Engineer: The target is a universal stress protein from Gammaproteobacteria: MYNRVLVPIDGSETSMAALREAIRIGQCQQVGTQIRLLYVIDTLSNVPQTETSPSYIKEIYAQARKYGQDILDQAKQEIESAGLRVETRLVELKRSSDRIPQVIADEAKAMPAELLVMGTHGRRGLNYLLLGSVAEGVMRLTLCPVLLVRSS

The starting minibinder is: MKYSSDDEVEVFIFPYNDDNWAFPFEFYPNDPEERKRRLEAAKEAAKKEGEGSEKALKFVEFLLKIYS

Modelled complex:
């Protein structure tokens, strides 16, 4: 039985396909499934390199947080409508050395996750030959089973 | 939501990075009989592995329940 399920999402079609598969799995299990949604904000990638205005940078950050929260809220409603328990986590990368796969692996350890369900690639990934860099990194870092989902 | 009948491949790796290496396997095609054969083969391979194979075996048995 795999009842504590972590689902990283980034709004891409592949990440949403992973969420739908996690919901299907939770509905197939005859015990309570809890899904934890994780959205990771890469704040440093959201700021134009030439921008130095503190108020403009603050606005970009606020927009990034709102975007991620809106995605989490919509996904949470979908999970609740399916009769499953859900928690959301919005995590911001603080340093340029921080990497998304490590954040995901750390969350899986802290939950602790019994299953990780994620897309094969994110918004930046190739979808014909290889795992995305996030998926590949998570596979090297996590101790729990991973189900990779590819959108059709 | 039904499991897709598309040709898209779901590639998954069973990561295990303590003293046991991951037991990687891949199930596609979107053919229930071939998927079952590959999961059964993965199950037999997991039985032959050492201590880490118990986690792999449990996960493969779970997948057989969900996707068979």
């Amino acid at each position: 039985m795999y009842n504590r399920v972590l689902v990283p999402i980034d709004g891409s079609e592949t990440s949403m396909a992973a969420l739908r598969e996690a919901i299907r799995i939770g509905q197939c299990q005859q015990v309570g499934t809890q899904i934890r949604l994780l959205y990771v904000i890469d704040t440093l990638s959201n700021v134009p390199q030439t921008e130095t205005s503190p108020s403009y940078i603050k606005e970009i950050y606020a927009q990034a947080r709102k975007y991620g929260q809106d995605i989490l809220d919509q996904a949470k409603q979908e999970i609740e409508s399916a009769g499953l328990r859900v928690e959301t986590r919005l995590v911001e990368l603080k340093r340029s050395s921080d990497r998304i796969p490590q954040v995901i692996a750390d969350e899986a350890k802290a939950m602790p996750a019994e299953l990780l369900v994620m897309g094969t690639h994110g918004r930046r990934g190739l979808n014909y030959l290889l795992l995305g860099s996030v998926a590949e990194g998570v596979m090297r870092l996590t101790l729990c089973p991973v189900l990779l989902v590819r959108s059709s | 939501m039904k499991y897709s009948s598309d040709d898209e491949v779901e590639v998954f790796i069973f990561p295990y990075n303590d003293d046991n290496w991951a037991f990687p396997f891949e199930f596609y095609p979107n053919d229930p009989e071939e998927r079952k054969r590959r999961l059964e083969a993965a199950k037999e391979a997991a039985k032959k592995e050492g201590e880490g194979s118990e986690k792999a075996l449990k996960f493969v048995e779970f997948l057989l329940k969900i996707y068979s």

Analyst: All structures and binding effects here are computed, not measured.

Engineer: The first mutant is D18->E, in a binder loop where the aspartate grazes target L143. What happens?

Analyst: Predicted binding is about the same, so the start remains our reference. The longer glutamate finds no stable partner on the target.

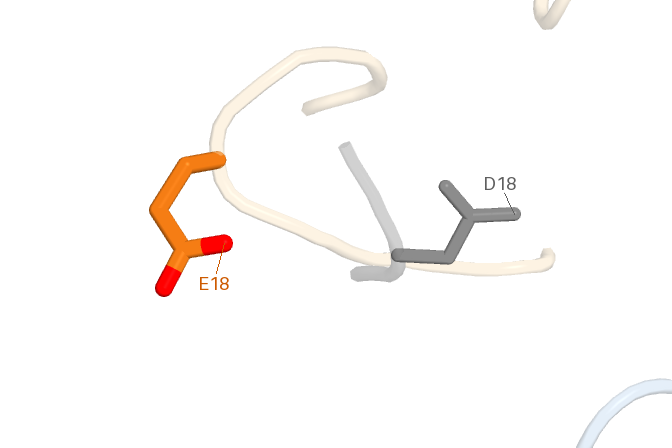
D18->E, with the old side chain gray and the new one orange; target residues, blue in these close-ups, are too distant to appear here. In every panel, a dashed line is a polar contact in that particular model; some don't hold up in repeat predictions, and the text doesn't count them.

Engineer: What about E8->K? This loop glutamate forms a salt bridge with target R150.

Analyst: That is predicted to bind far better and becomes the reference. The binder shifts: K8 rests against R150 and hydrogen-bonds to it backbone to backbone, while binder F12 pairs likewise with target V146. Pairing with the target's strand seems to outweigh bringing like charges together.

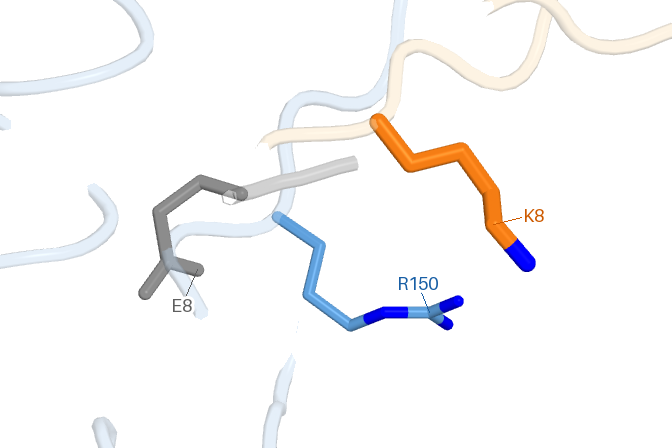
E8->K beside target R150.

Engineer: Binder P29, in a loop, lies against target E21, and its backbone hydrogen-bonds to target R24. How does P29->R fare?

Analyst: It is predicted to bind worse, so proline stays. Arginine makes a salt bridge with E21, but the bond to R24 goes. Proline's rigid ring may hold the loop in a useful shape.

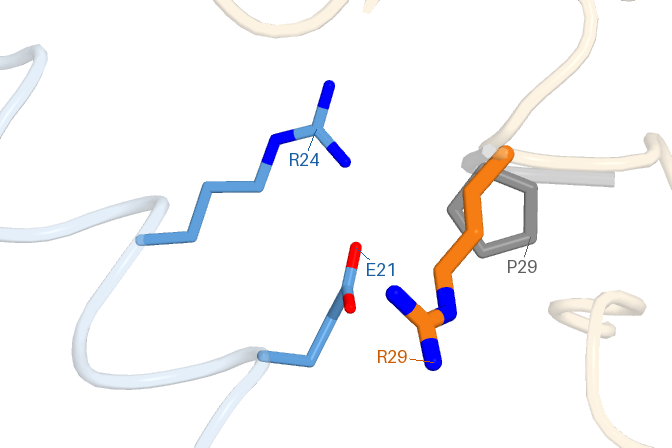
P29->R with target E21 and R24.

Engineer: Next are I13->A in the binder's strand and E33->K in its first helix. Neither old residue has a steady target contact.

Analyst: The pair is predicted to bind better, and both enter the reference. A13 only brushes target V146 and L147, and K33 has no steady contact. The pose shifts so that binder E10, F12 and F14 pair through their backbones with target R150, L148 and V146. That extended pairing probably helps, but neither change can be credited alone.

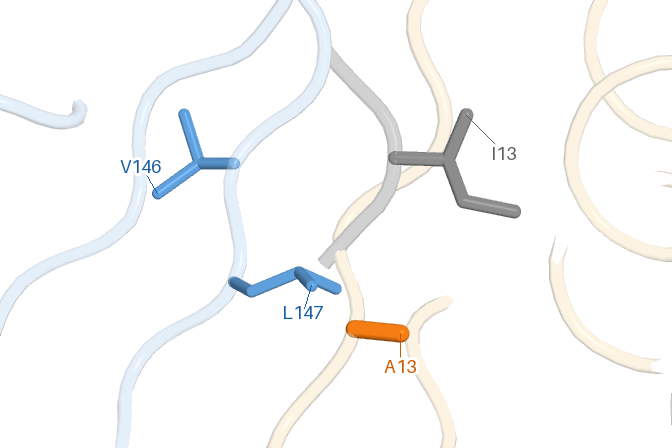
I13->A near target V146 and L147.

Engineer: And E10->I? Besides its backbone bond, this strand glutamate forms salt bridges with target R124 and R150.

Analyst: Predicted binding is far worse, so we keep E10. The binder moves, I10 settles against target E21 and L147, and binder F12 loses its backbone bond to target L148. The acid probably helps set the strand's alignment.

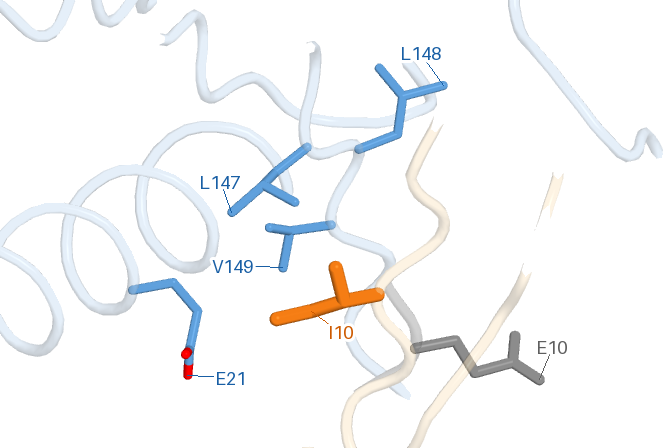
E10->I among target E21, L147, L148 and V149.

Engineer: Binder F12 also leans on target R150. What does F12->K do?

Analyst: It makes little predicted difference and is not adopted. Lysine gives up that packing but keeps the backbone bond to target L148, suggesting the ring is dispensable.

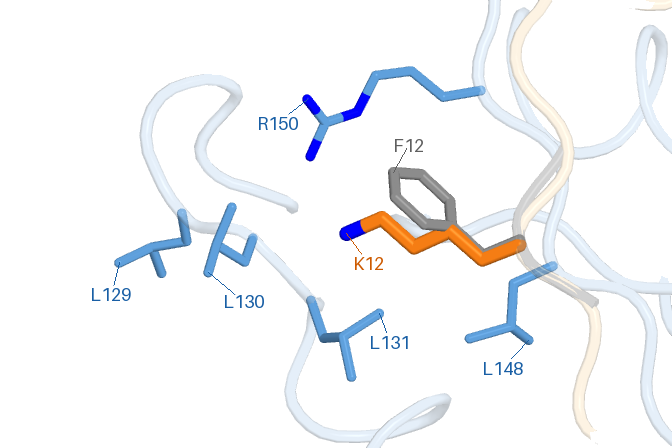
F12->K near target L129, L148 and R150.

Engineer: Further along the strand, F14 sits against target L129, M139, V146 and L148. What of F14->A?

Analyst: The mutant is predicted to bind worse, and F14 stays. The pose shifts, and alanine touches only M139, losing the backbone bond to V146 too. A methyl group is probably too small to cover this hydrophobic patch.

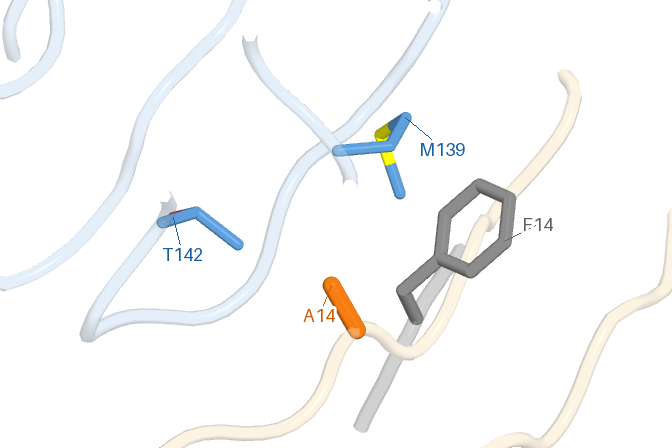
F14->A with target M139 and T142.

Engineer: Suppose we combine E10->Q and A13->S, at the residue bridging to the target's arginines and the one brushing target V146 and L147.

Analyst: Together they are predicted to bind far worse, and both are dropped. Q10 lacks the salt bridges, and its backbone pairs with target L148 instead of R150; S13 just skims V146. The slipped strand fits a need for charge at position 10, though serine may contribute.

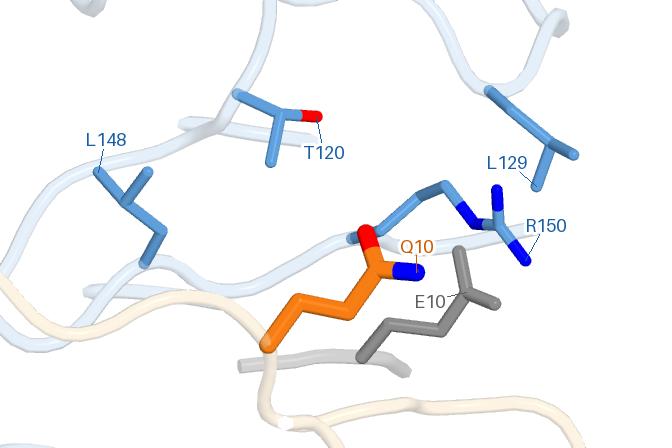
E10->Q with target T120, L129, L148 and R150.

Engineer: How about P29->E, at the proline touching target E21 and R24?

Analyst: We expect it to bind far worse, so the reference holds. Glutamate makes no lasting contact, and binder N30 and Y67 both lose target R24. Repulsion from E21 may compound the loss of the ring.

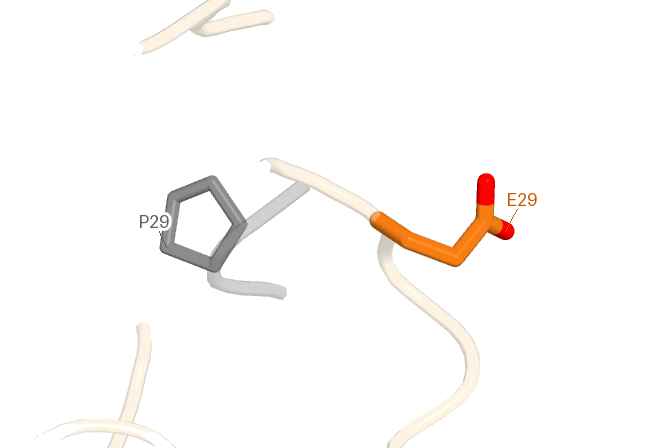
P29->E, with no target residue close enough to draw.

Engineer: In the binder's strand, V9 lightly touches target E21, V149, R150 and S151. And with V9->D?

Analyst: Predicted binding hardly moves, and valine stays. Aspartate makes only glancing contacts, including target R20 and R150, so the position appears peripheral.

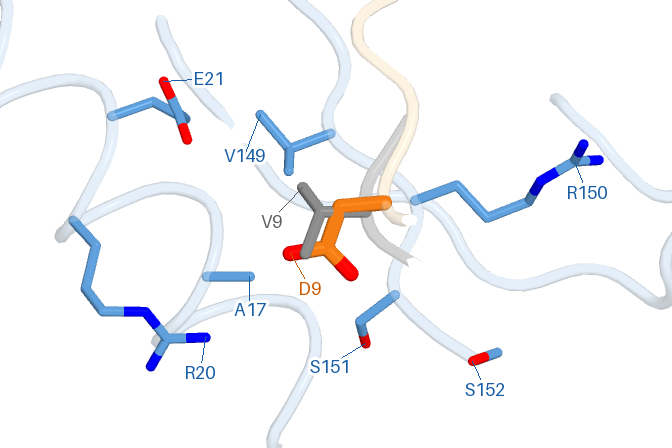
V9->D near target R20, E21 and V149 through S152.

Engineer: Now take K8->Q with F12->V. Binder K8 currently packs and backbone-bonds with target S152, while F12 contacts target L148 and R150.

Analyst: This one is predicted to bind far worse, and we keep neither. In a shifted pose, Q8 and V12 scarcely reach the target, and the backbone bonds at binder positions 8, 12 and 14 disappear. Lost strand pairing is the likely cause, but either change could be responsible.

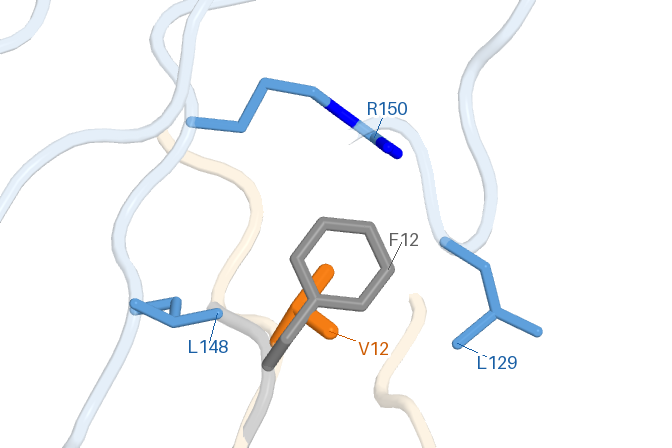
F12->V with target L129, L148 and R150.

Engineer: What does V9->M make of valine's light contacts around target E21 and V149?

Analyst: It is predicted to bind about as well, leaving the reference unchanged. Methionine packs against both residues, to no evident benefit.

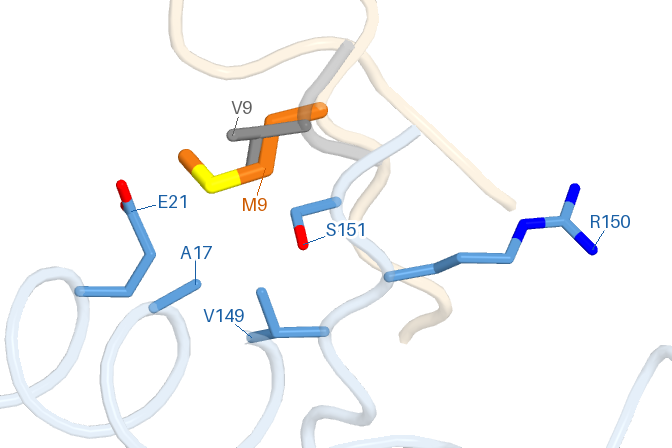
V9->M near target A17, E21 and V149 through S151.

Engineer: Binder Y16, in the loop after the strand, rests on target L143, C144 and P145. What about Y16->K?

Analyst: Lysine is predicted to bind better and joins the reference. It still lies along L143 and P145, and binder W21 gains contact with target V146. A slimmer side chain may let that tryptophan settle in.

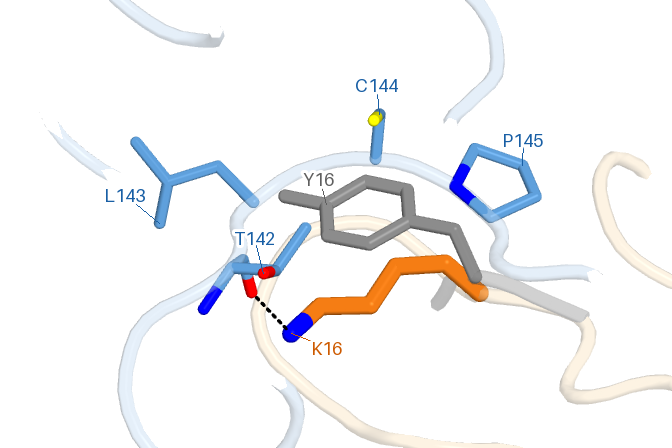
Y16->K beside target T142 through P145.

Engineer: In this reference, F12 packs against target L129, L148 and R150. How does F12->K do here?

Analyst: Again predicted binding is essentially unchanged, and F12 remains. Only the backbone bond to L148 survives, which apparently suffices.

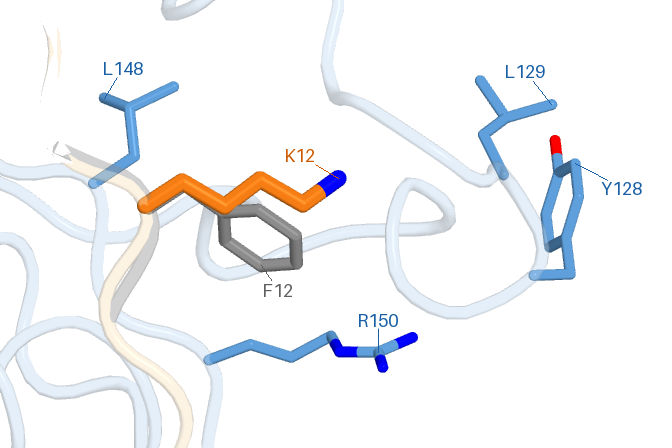
F12->K near target Y128, L129, L148 and R150.

Engineer: And P29->R on this background, where proline still meets target E21 and R24?

Analyst: The prediction is for worse binding, so it is set aside. Arginine bridges to E21 but brings its positive charge near R24, which binder N30 and Y67 no longer contact. Since either charge is unfavorable here, proline's shape probably matters.

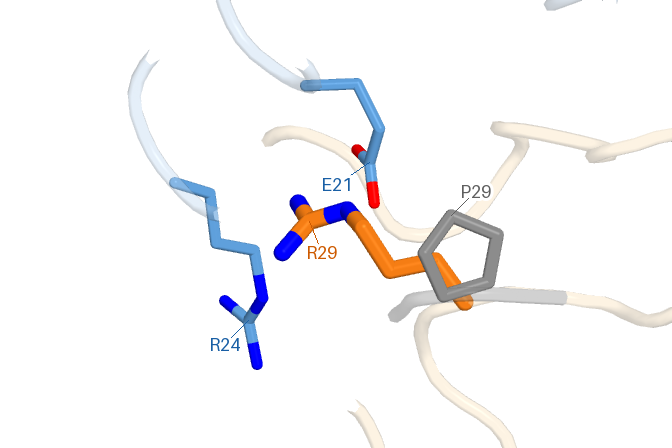
P29->R with target E21 and R24.

Engineer: What about E10->I, now that binder E10 holds target R150 by a salt bridge and a backbone bond?

Analyst: It is predicted to bind far worse, and E10 stays. I10 again moves to target E21 and L147, while binder V9 takes over the backbone bond to R150. Without the acid, the strand seems to slip out of register.

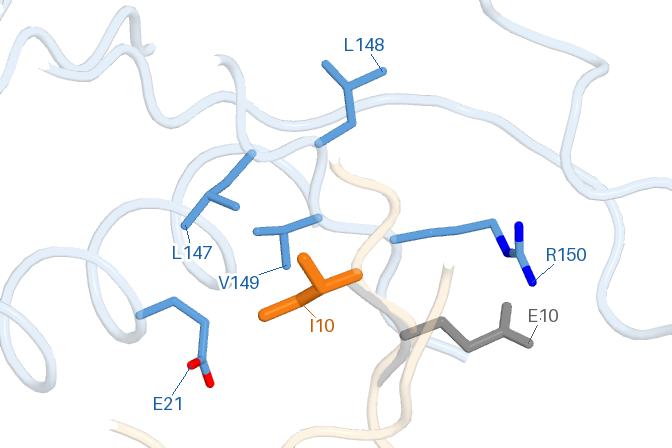
E10->I among target E21 and L147 through R150.

Engineer: And V9->I, where valine skims target E21 and V149 through S151?

Analyst: Predicted binding stays level, so it is not carried forward. Isoleucine rests on S151, but this position seems indifferent to the side chains tried.

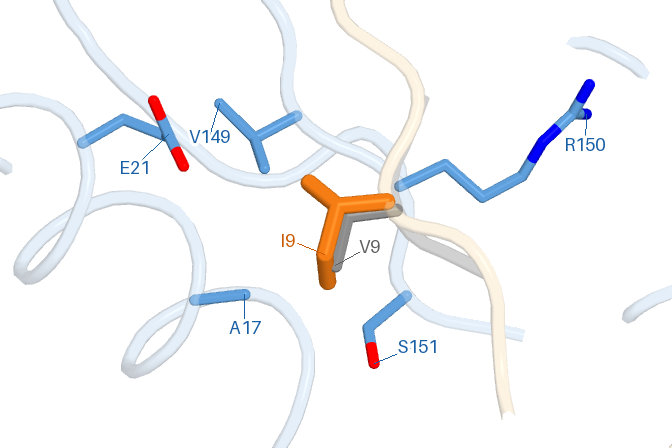
V9->I near target A17, E21 and V149 through S151.

Engineer: Consider K16->L with Y67->Q. Binder K16 lies on target L143 and P145; Y67, in the second helix, hydrogen-bonds to target E21 and packs against R24.

Analyst: The combination is predicted to bind far worse and is discarded. No reliable pose emerges, so contacts cannot explain the result or separate the changes.

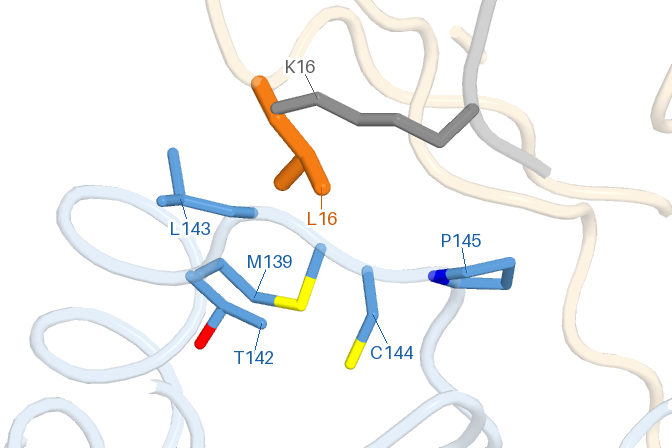
K16->L, laid onto the reference pose, with target M139 and T142 through P145.

Engineer: Which design is best overall?

Analyst: The one carrying E8->K, I13->A, Y16->K and E33->K. It is predicted to bind far better than the start, with a confidently modelled interface: MKYSSDDKVEVFAFPKNDDNWAFPFEFYPNDPKERKRRLEAAKEAAKKEGEGSEKALKFVEFLLKIYS

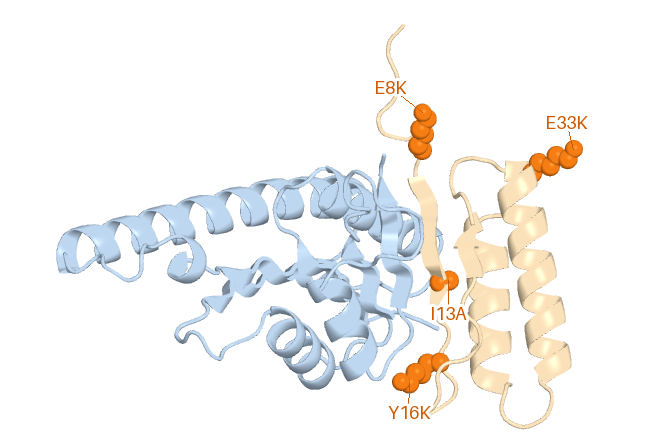
The final complex, target pale blue and binder pale orange, with side chains that differ from the start as orange spheres.

Engineer: So what does this target want from a binder?

Analyst: The predictions favor a strand paired with target V146 through R150, using the backbones of binder positions 10, 12 and 14. They favor glutamate at 10 for target R150, a large hydrophobic side chain at 14 for target M139, V146 and L148, and proline at 29 against target E21 and R24. Lysine is preferred to glutamate at 8 and to tyrosine at 16, while A13 and K33 are supported only as a pair. Position 9 is tolerant, and 12 accepts lysine.

The binder's second helix adds hydrophobic cover, with F59, F62, L63 and I66 over target Y2, I25, C28 and L147, and Y67 reaching target E21, though none was changed alone. The predictions argue against removing the charge at 10, shrinking 14, placing a charge at 29, or otherwise disturbing the strand's register.